The target is the suppressor of fused domain protein from Promicromonospora.

Target sequence: MSLIDHFEQRLGRISGGVRKMDGLQIAHYENGRFHDVESWSTLGMSRHILTVRGTGNRYVLEAFLAVRKIPEELTADMGRCVEWIANEMVGRHEARIRGDVQQLPGVIHPLSVLDSIYFANPVYYDEEFYSVELEPNGQSAGIVWLIPVGPREARYVREHGWQRFEEQLERSDPDLLDVTRNEIV

Starting binder: MTEEEIRTWPTDRLKSIVAYMKRNGFSDEEIEELRERYDELLEEYVKTGDPRGLNRFVREFLRRR

Modelled complex:
């Protein structure tokens, strides 16, 4: 099963607008598992072996963002967000994995407070989605879910740890696909 | 990342915001006001690393209508 097939089975068909920048592609998906959700993913970030700062652990990753339908004028911003995050990881040779938080150069949506990305396992999807075998009997890539979060949520993760933040997410059960949602902390 | 690369998304975002404003009935005067202040606040973000002023301005401006 190819990387593209792996994403399309969950995120929907590539709807066009595959962007190419410096050997990294950003694909746009529609009509996937969730009603009124559009998604964007990396294709080719997994060509790079990335390292977690501090531990030295090595990862091969692809990333995706999934959002409830937004005005068409703003859809390019979602792909740009994924591209920017991927370029940061690849350019710094640093992996971002579950529990990491990174501030964006702006809010994800003009009417939103969500200005950061929380990196997560894709818990809205089946467990087979969490990784993809890139070649038969070869290396697998981990799939990281990019979750827009607000400045209070980002600070909460830094101050209390990601495990406590995920407990708050389970308790509040916000719609993490709604980029205009209120913060839960 | 180069300074140009850091600015790429905020620059494209401004185009998207302007398109959104036109569709939602903002006047040319309002759009020009946002553009001028956005550029100033983007420079502050690039210099300080803190986008909160830029983000707050855009959100409050768009909530006018």
């Amino acid at each position: 099963m190819s990387l593209i097939d792996h994403f399309e089975q969950r995120l929907g068909r590539i709807s066009g607008g595959v962007r190419k920048m410096d050997g990294l592609q950003i694909a746009h998906y529609e009509n996937g598992r969730f009603h009124d959700v559009e998604s964007w993913s990396t294709l080719g970030m997994s060509r790079h072996i990335l390292t977690v700062r501090g531990t030295g652990n090595r990862y091969v990753l692809e990333a995706f963002l999934a959002v409830r339908k937004i005005p068409e004028e703003l859809t390019a911003d979602m792909g740009r967000c994924v591209e920017w995050i991927a370029n940061e990881m690849v350019g710094r040779h640093e992996a971002r994995i579950r529990g990491d938080v990174q501030q964006l150069p702006g809010v994800i949506h003009p009417l939103s407070v969500l200005d950061s990305i929380y990196f997560a396992n894709p818990v809205y999807y089946d467990e087979e989605f969490y990784s993809v075998e890139l070649e038969p009997n070869g290396q697998s890539a981990g799939i990281v879910w990019l979750i827009p979060v607000g400045p209070r949520e980002a600070r909460y993760v830094r101050e209390h740890g990601w495990q406590r933040f995920e407990e708050q997410l389970e308790r509040s059960d916000p719609d993490l696909l709604d980029v205009t949602r209120n913060e839960i902390v | 990342m180069t300074e140009e690369e850091i600015r790429t998304w905020p620059t494209d975002r401004l185009k998207s915001i302007v398109a959104y404003m036109k569709r939602n009935g903002f006047s040319d005067e309002e759009i020009e006001e946002l553009r001028e202040r956005y550029d100033e606040l983007l420079e502050e973000y690039v210099k300080t690393g803190d986008p909160r002023g830029l983000n707050r301005f855009v959100r409050e401006f768009l909530r006018r209508r």

Nothing here was measured in a lab: the structures are predicted, and each effect is judged by how a model rates the interface.

The first variant is N55->L, in the binder's third helix. The starting design has no reliable docked position, so N55 has no known partners. Computed binding goes down. The leucine version does not settle on the target either, leaving no contacts to explain the drop, and the start remains the current lead.

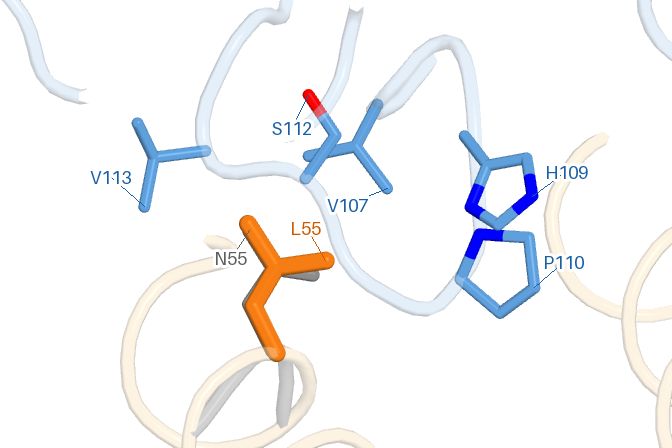
N55->L near target V107, P110 and S112, with the old binder overlaid on the new pose, the old side chain gray, the new one orange and target residues blue. Dashes in these pictures mark polar contacts in a single prediction; the text counts only contacts that most of the models share.

Next, M1->V at the binder's N-terminus is paired with A19->E in its first helix, both at sites without established contacts. The pair is predicted to be neutral. The placement stays uncertain, and neither substitution is kept.

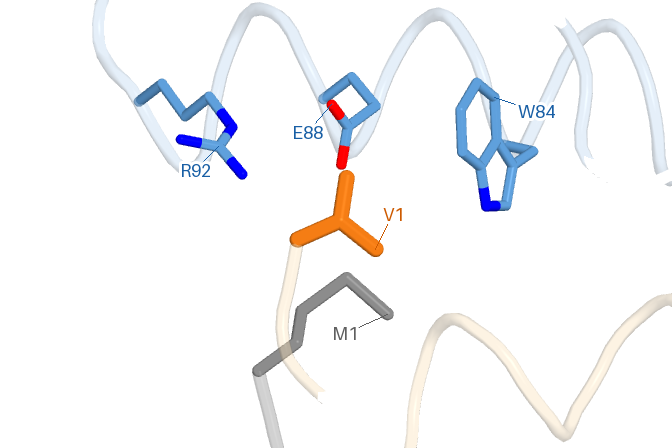
M1->V near target W84, E88 and R92, with the old binder overlaid on the new pose.

M1->G comes with R13->K in the first helix, again with no dependable contacts for the original residues. Computed binding is essentially unchanged. Removing the terminal side chain and exchanging one positive residue for another leaves the docking unresolved, so the current lead stays.

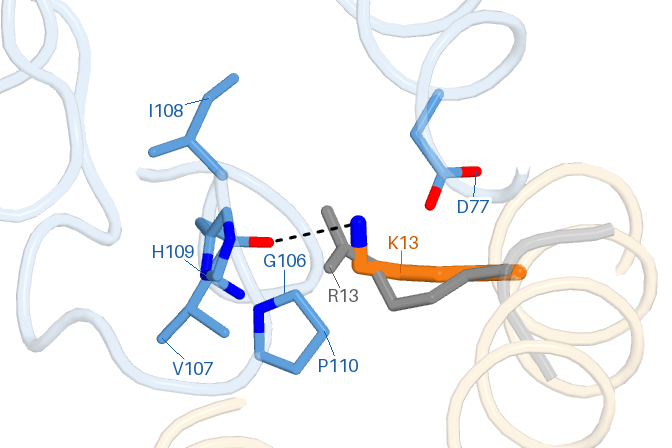
R13->K with target D77 and the G106 to P110 stretch.

A19->R is combined with Y45->I in the second helix, where the partners of both old residues are still unknown. This variant is predicted to be harmful and is dropped. It adds a positive charge and removes an aromatic ring, but without a credible complex neither can be singled out.

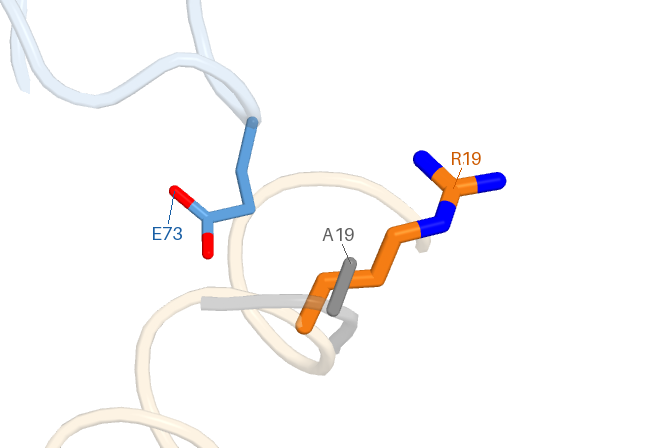
A19->R beside target E73.

W9->L and V58->W remove a tryptophan from the first helix and put one in the third. Neither original residue can yet be placed against the target. Computed binding falls, and the variant is discarded. Its position is also uncertain, so contacts offer no explanation.

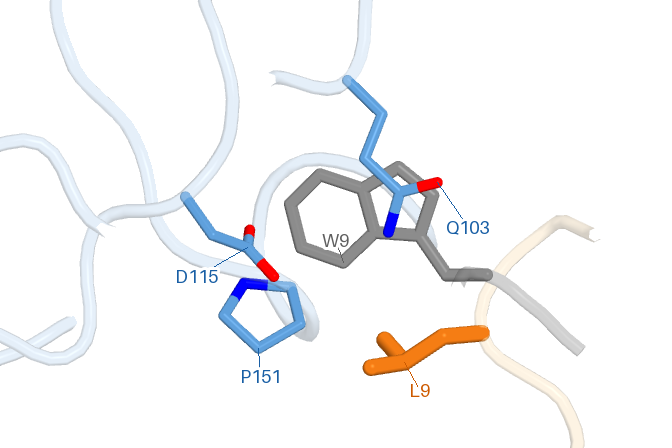
W9->L with target Q103, D115 and P151, the old binder overlaid on the new pose.

R23->A shortens a first-helix residue that has no assignable partner. The substitution is predicted to be beneficial, and this becomes the current lead. The binder now has a well-defined position, with A23 resting against target E73. Arginine might seem the natural match for a glutamate, but a small side chain probably lets the helix approach more closely.

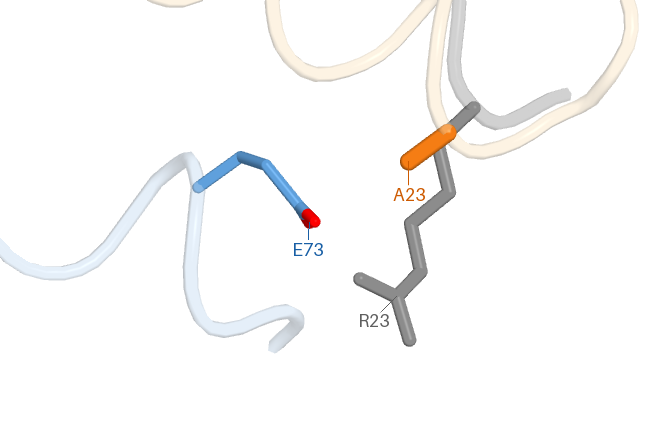
R23->A beside target E73.

N55->Q and F57->W both lie in the third helix. N55 touches target V107, while F57 makes no consistent contact with the target. Computed binding goes up, and both are carried forward. Q55 keeps V107 and also reaches target G106, whereas W57 stays out of the interface. Glutamine's extra length may help, or tryptophan may support the binder's fold, but the two are not tested separately.

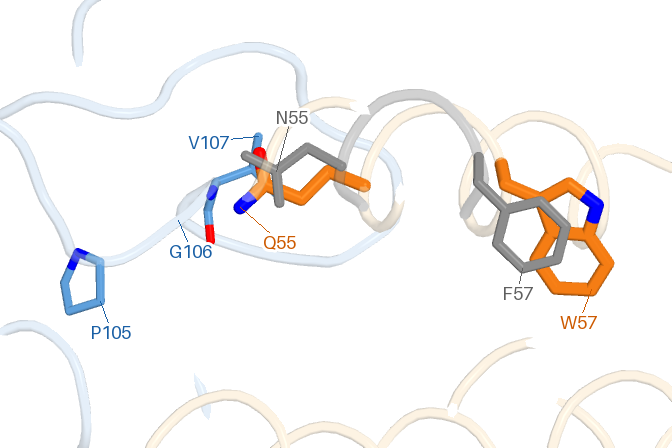
N55->Q and F57->W with target P105, G106 and V107.

I17->S replaces a first-helix side chain that lies against target P110. Computed binding drops sharply, and the model can no longer place the binder reliably. Proline's ring offers a nonpolar surface that isoleucine can cover and a small polar serine cannot, so this contact is likely an anchor. I17 stays.

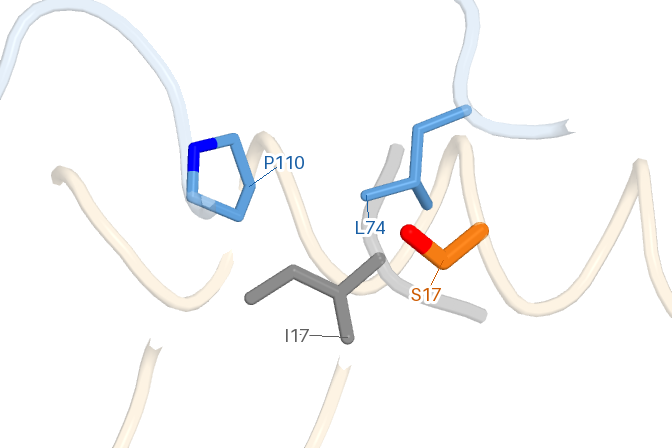
I17->S with target L74 and P110.

P10->N and R13->L change the first helix together. P10 has no persistent target contact. R13 packs against target D77, H109 and P110, forms a salt bridge with D77, and hydrogen bonds to the backbone of V107 and I108. The pair is predicted to be strongly beneficial and becomes the current lead.

N10 now hydrogen bonds to the backbone of target P105, while L13 only grazes D77, V107 and P110. Binder M1 settles against target Q103, L104 and P105, although Q55 loses G106 and R59 loses its bond to the S112 backbone. The N-terminal end may seat better with the new asparagine, or without the bulky arginine, and the credit cannot be divided. Even a residue as well connected as R13 can be replaceable.

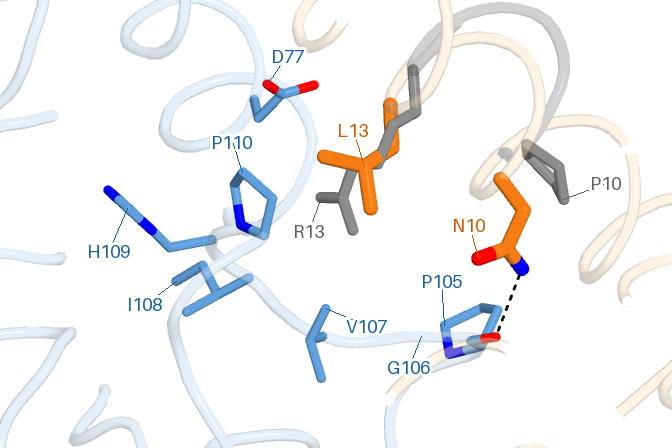
R13->L and P10->N with target D77 and the P105 to P110 stretch.

Y20->T alters the first-helix residue that covers target P71 and L74. Computed binding goes down, so the tyrosine is retained. T20 only brushes E73, L74 and P110. Binder L13 gains packing on P110, but A23 loses E73, and R59 and R63 lose target L111. Threonine seems too short to fill the nonpolar patch that the ring occupies.

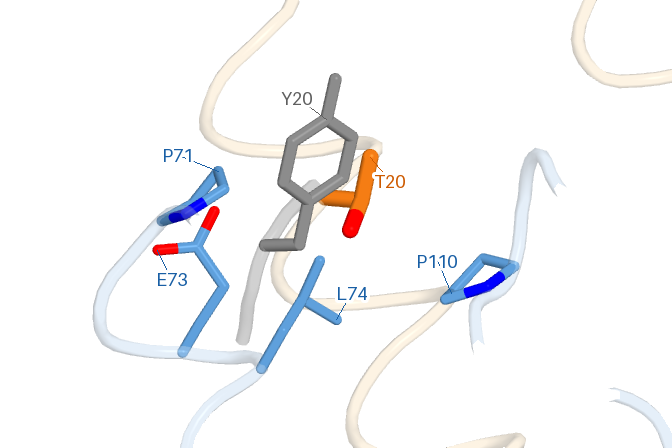
Y20->T with target P71, E73, L74 and P110.

A19->Q is tried alongside Y45->I. A19 touches target E73, and Y45 both packs against target P105 and hydrogen bonds to its backbone. The combination is predicted to be highly deleterious and is rejected.

Q19 still touches E73, but I45 has no lasting hold on the target. Binder P51 and Q55 pick up target D115 and S112, respectively, while E5 loses W84, L62 loses P110 and R63 loses its bond to L111. The missing tyrosine is the likelier cause, since isoleucine has neither its reach nor its hydroxyl, though this pair cannot prove it.

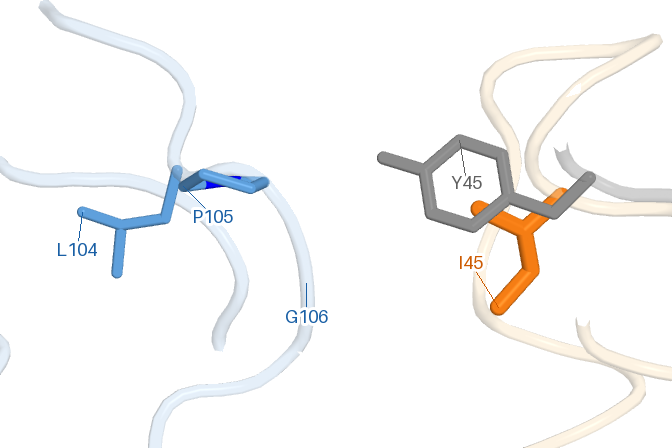
Y45->I with target L104, P105 and G106.

S16->Q lengthens a first-helix residue that hydrogen bonds to target D77. The prediction is that this is harmful, and serine stays. Q16 gives up that bond and lies against P110 instead. Binder M1 and E5 make new contacts with target W84, but A19 loses E73, Y20 loses P71 and R59 loses L111. Serine probably has the right length to reach D77 without displacing the helix.

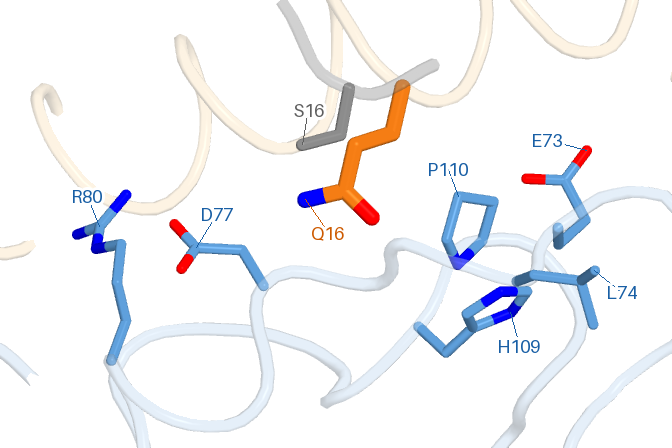
S16->Q with target E73, L74, D77, R80, H109 and P110.

E5->S changes a first-helix residue that rests on target W84 and sits near the like charge of target E88. It is predicted to be harmless, with no clear gain, and is not adopted. S5 touches target P105 instead. Relief from charge repulsion may offset the lost W84 contact, or this position may simply matter little.

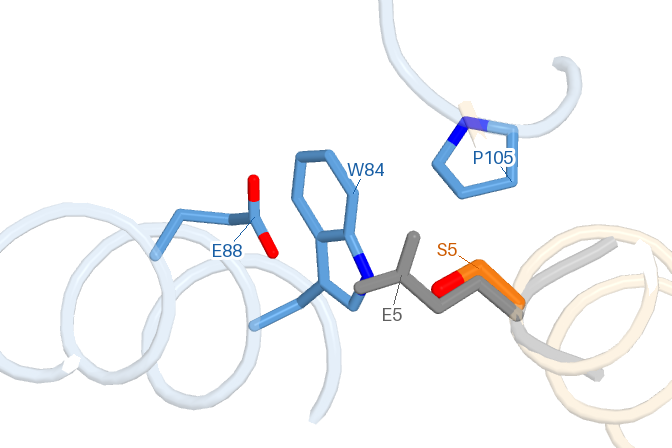
E5->S with target W84, E88 and P105.

E5->F, at that same site by W84 and E88, is paired with L62->G in the third helix, where leucine packs against target P110 and L111. Computed binding falls steeply, and neither is kept.

F5 still lies on W84, but G62 hardly reaches L111. Binder M1 gains W84 and W9 gains target R80, while D12 loses its packing on R80, and A19 and A23 leave E73. Glycine removes a hydrophobic contact and tends to destabilize helices, making it the more plausible cause, although a cost from phenylalanine is not excluded.

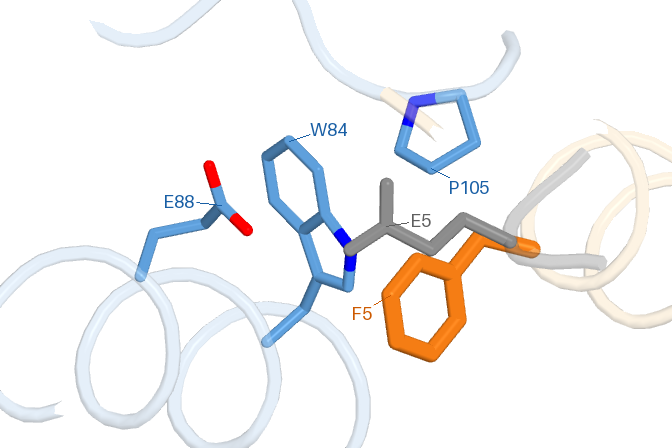
E5->F with target W84, E88 and P105.

L13->K and I17->R put two positive charges on the first helix. L13 lightly touches target D77, V107 and P110, and I17 packs against P110. The variant is predicted to be deleterious, leaving the current lead in place.

Both new residues form salt bridges with D77, K13 also bonds to its backbone, and R17 keeps the P110 contact. However, binder W9 loses its bond to the V107 backbone, E5 loses W84 and D12 loses its packing on R80. The salt bridges may not repay the cost of burying charges and disturbing the rest of the helix.

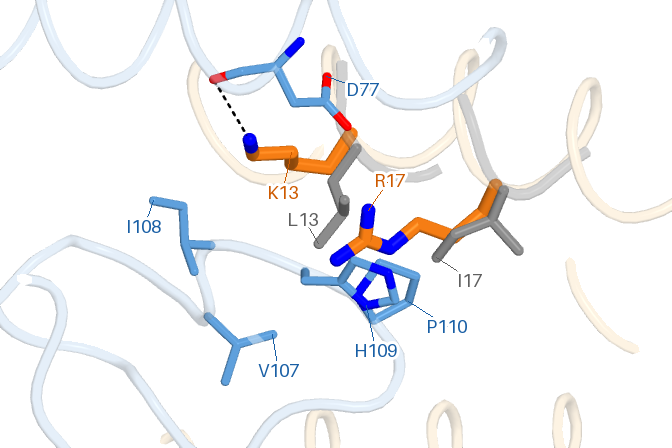
L13->K and I17->R with target D77 and the V107 to P110 stretch.

A19->M enlarges the residue that touches target E73. Computed binding holds about level, and alanine is retained. M19 makes the same contact, suggesting spare room here but little to gain from filling it. That tolerance also fits the idea that Y45->I drove the loss when paired with A19->Q.

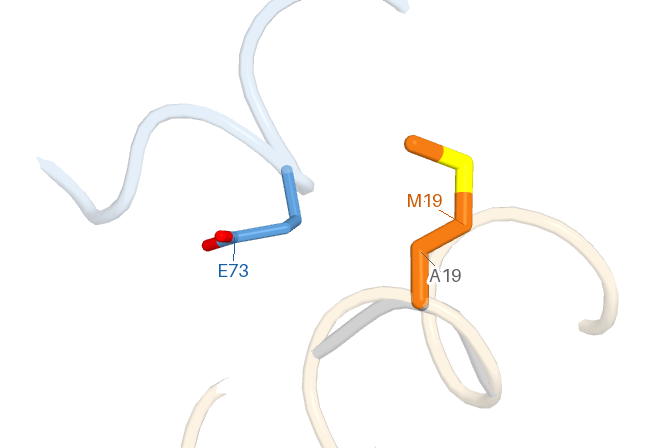
A19->M beside target E73.

Y45->P replaces the tyrosine that packs against target P105 and bonds to its backbone. Computed binding goes down, and the substitution is not kept. Binder P45 has no stable target contact. L13 gains target H109 and P110 and Q55 regains G106, but E5 loses W84 and L62 loses P110. Proline may also distort the second helix, yet the contact loss it shares with isoleucine points to the tyrosine itself being valuable.

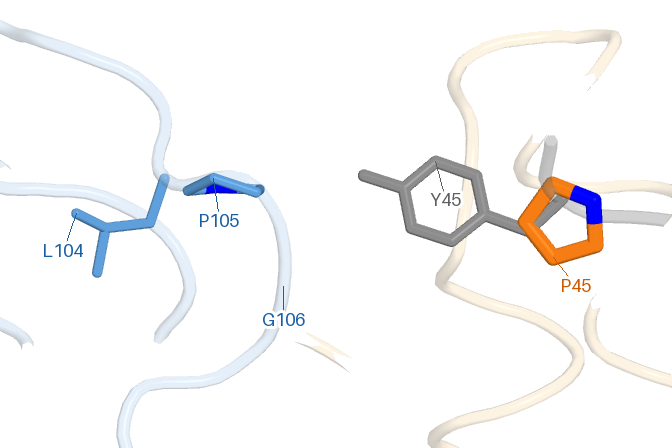
Y45->P with target L104, P105 and G106.

The best design overall carries P10->N, R13->L, R23->A, N55->Q and F57->W. Its modelled interface is confident, and its predicted binding is far better than that of the start.

Final binder: MTEEEIRTWNTDLLKSIVAYMKANGFSDEEIEELRERYDELLEEYVKTGDPRGLQRWVREFLRRR

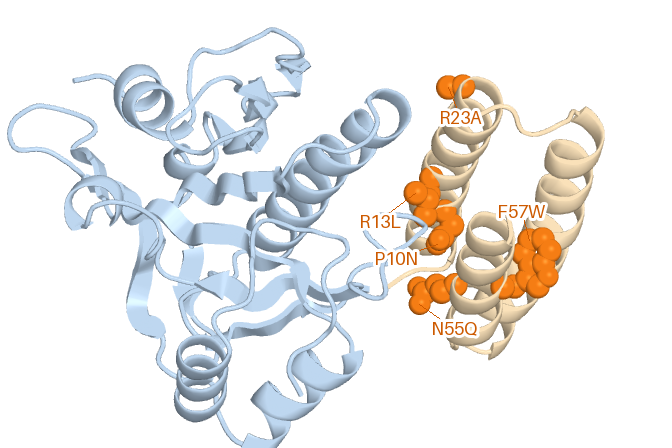
The whole final complex, with the target pale blue, the binder pale orange and side chains that differ from the start as orange spheres.

The predictions favor a binder that grips the target's Q103 to L111 stretch with nonpolar packing and hydrogen bonds to its backbone. Binder I17 and L62 supply hydrophobic side chains at target P110, with L62 also covering L111. Y45 supplies a ring and a hydrogen bond at P105, where N10 adds another bond. W9 bridges this stretch to target C81 and W84, and M1, Q55, R59 and R63 line it, although their individual contributions are not isolated.

Along the target's E73 to R80 helix, the predictions favor an aromatic ring at binder position 20 to cover L74 and nearby P71, a short hydrogen-bond donor at 16 for D77, and a small residue at 23 against E73. Binder D12 pairs with R80 but is untested. Leucine at 13 is favored in combination with N10, and positions 5 and 19 tolerate serine and methionine, respectively.

The models argue against shrinking I17 or Y20, replacing Y45, lengthening S16 and, less certainly, cutting L62 back to glycine. They also disfavor crowding positive charges around target D77, since those salt bridges come at the expense of contacts elsewhere along the binder's first helix.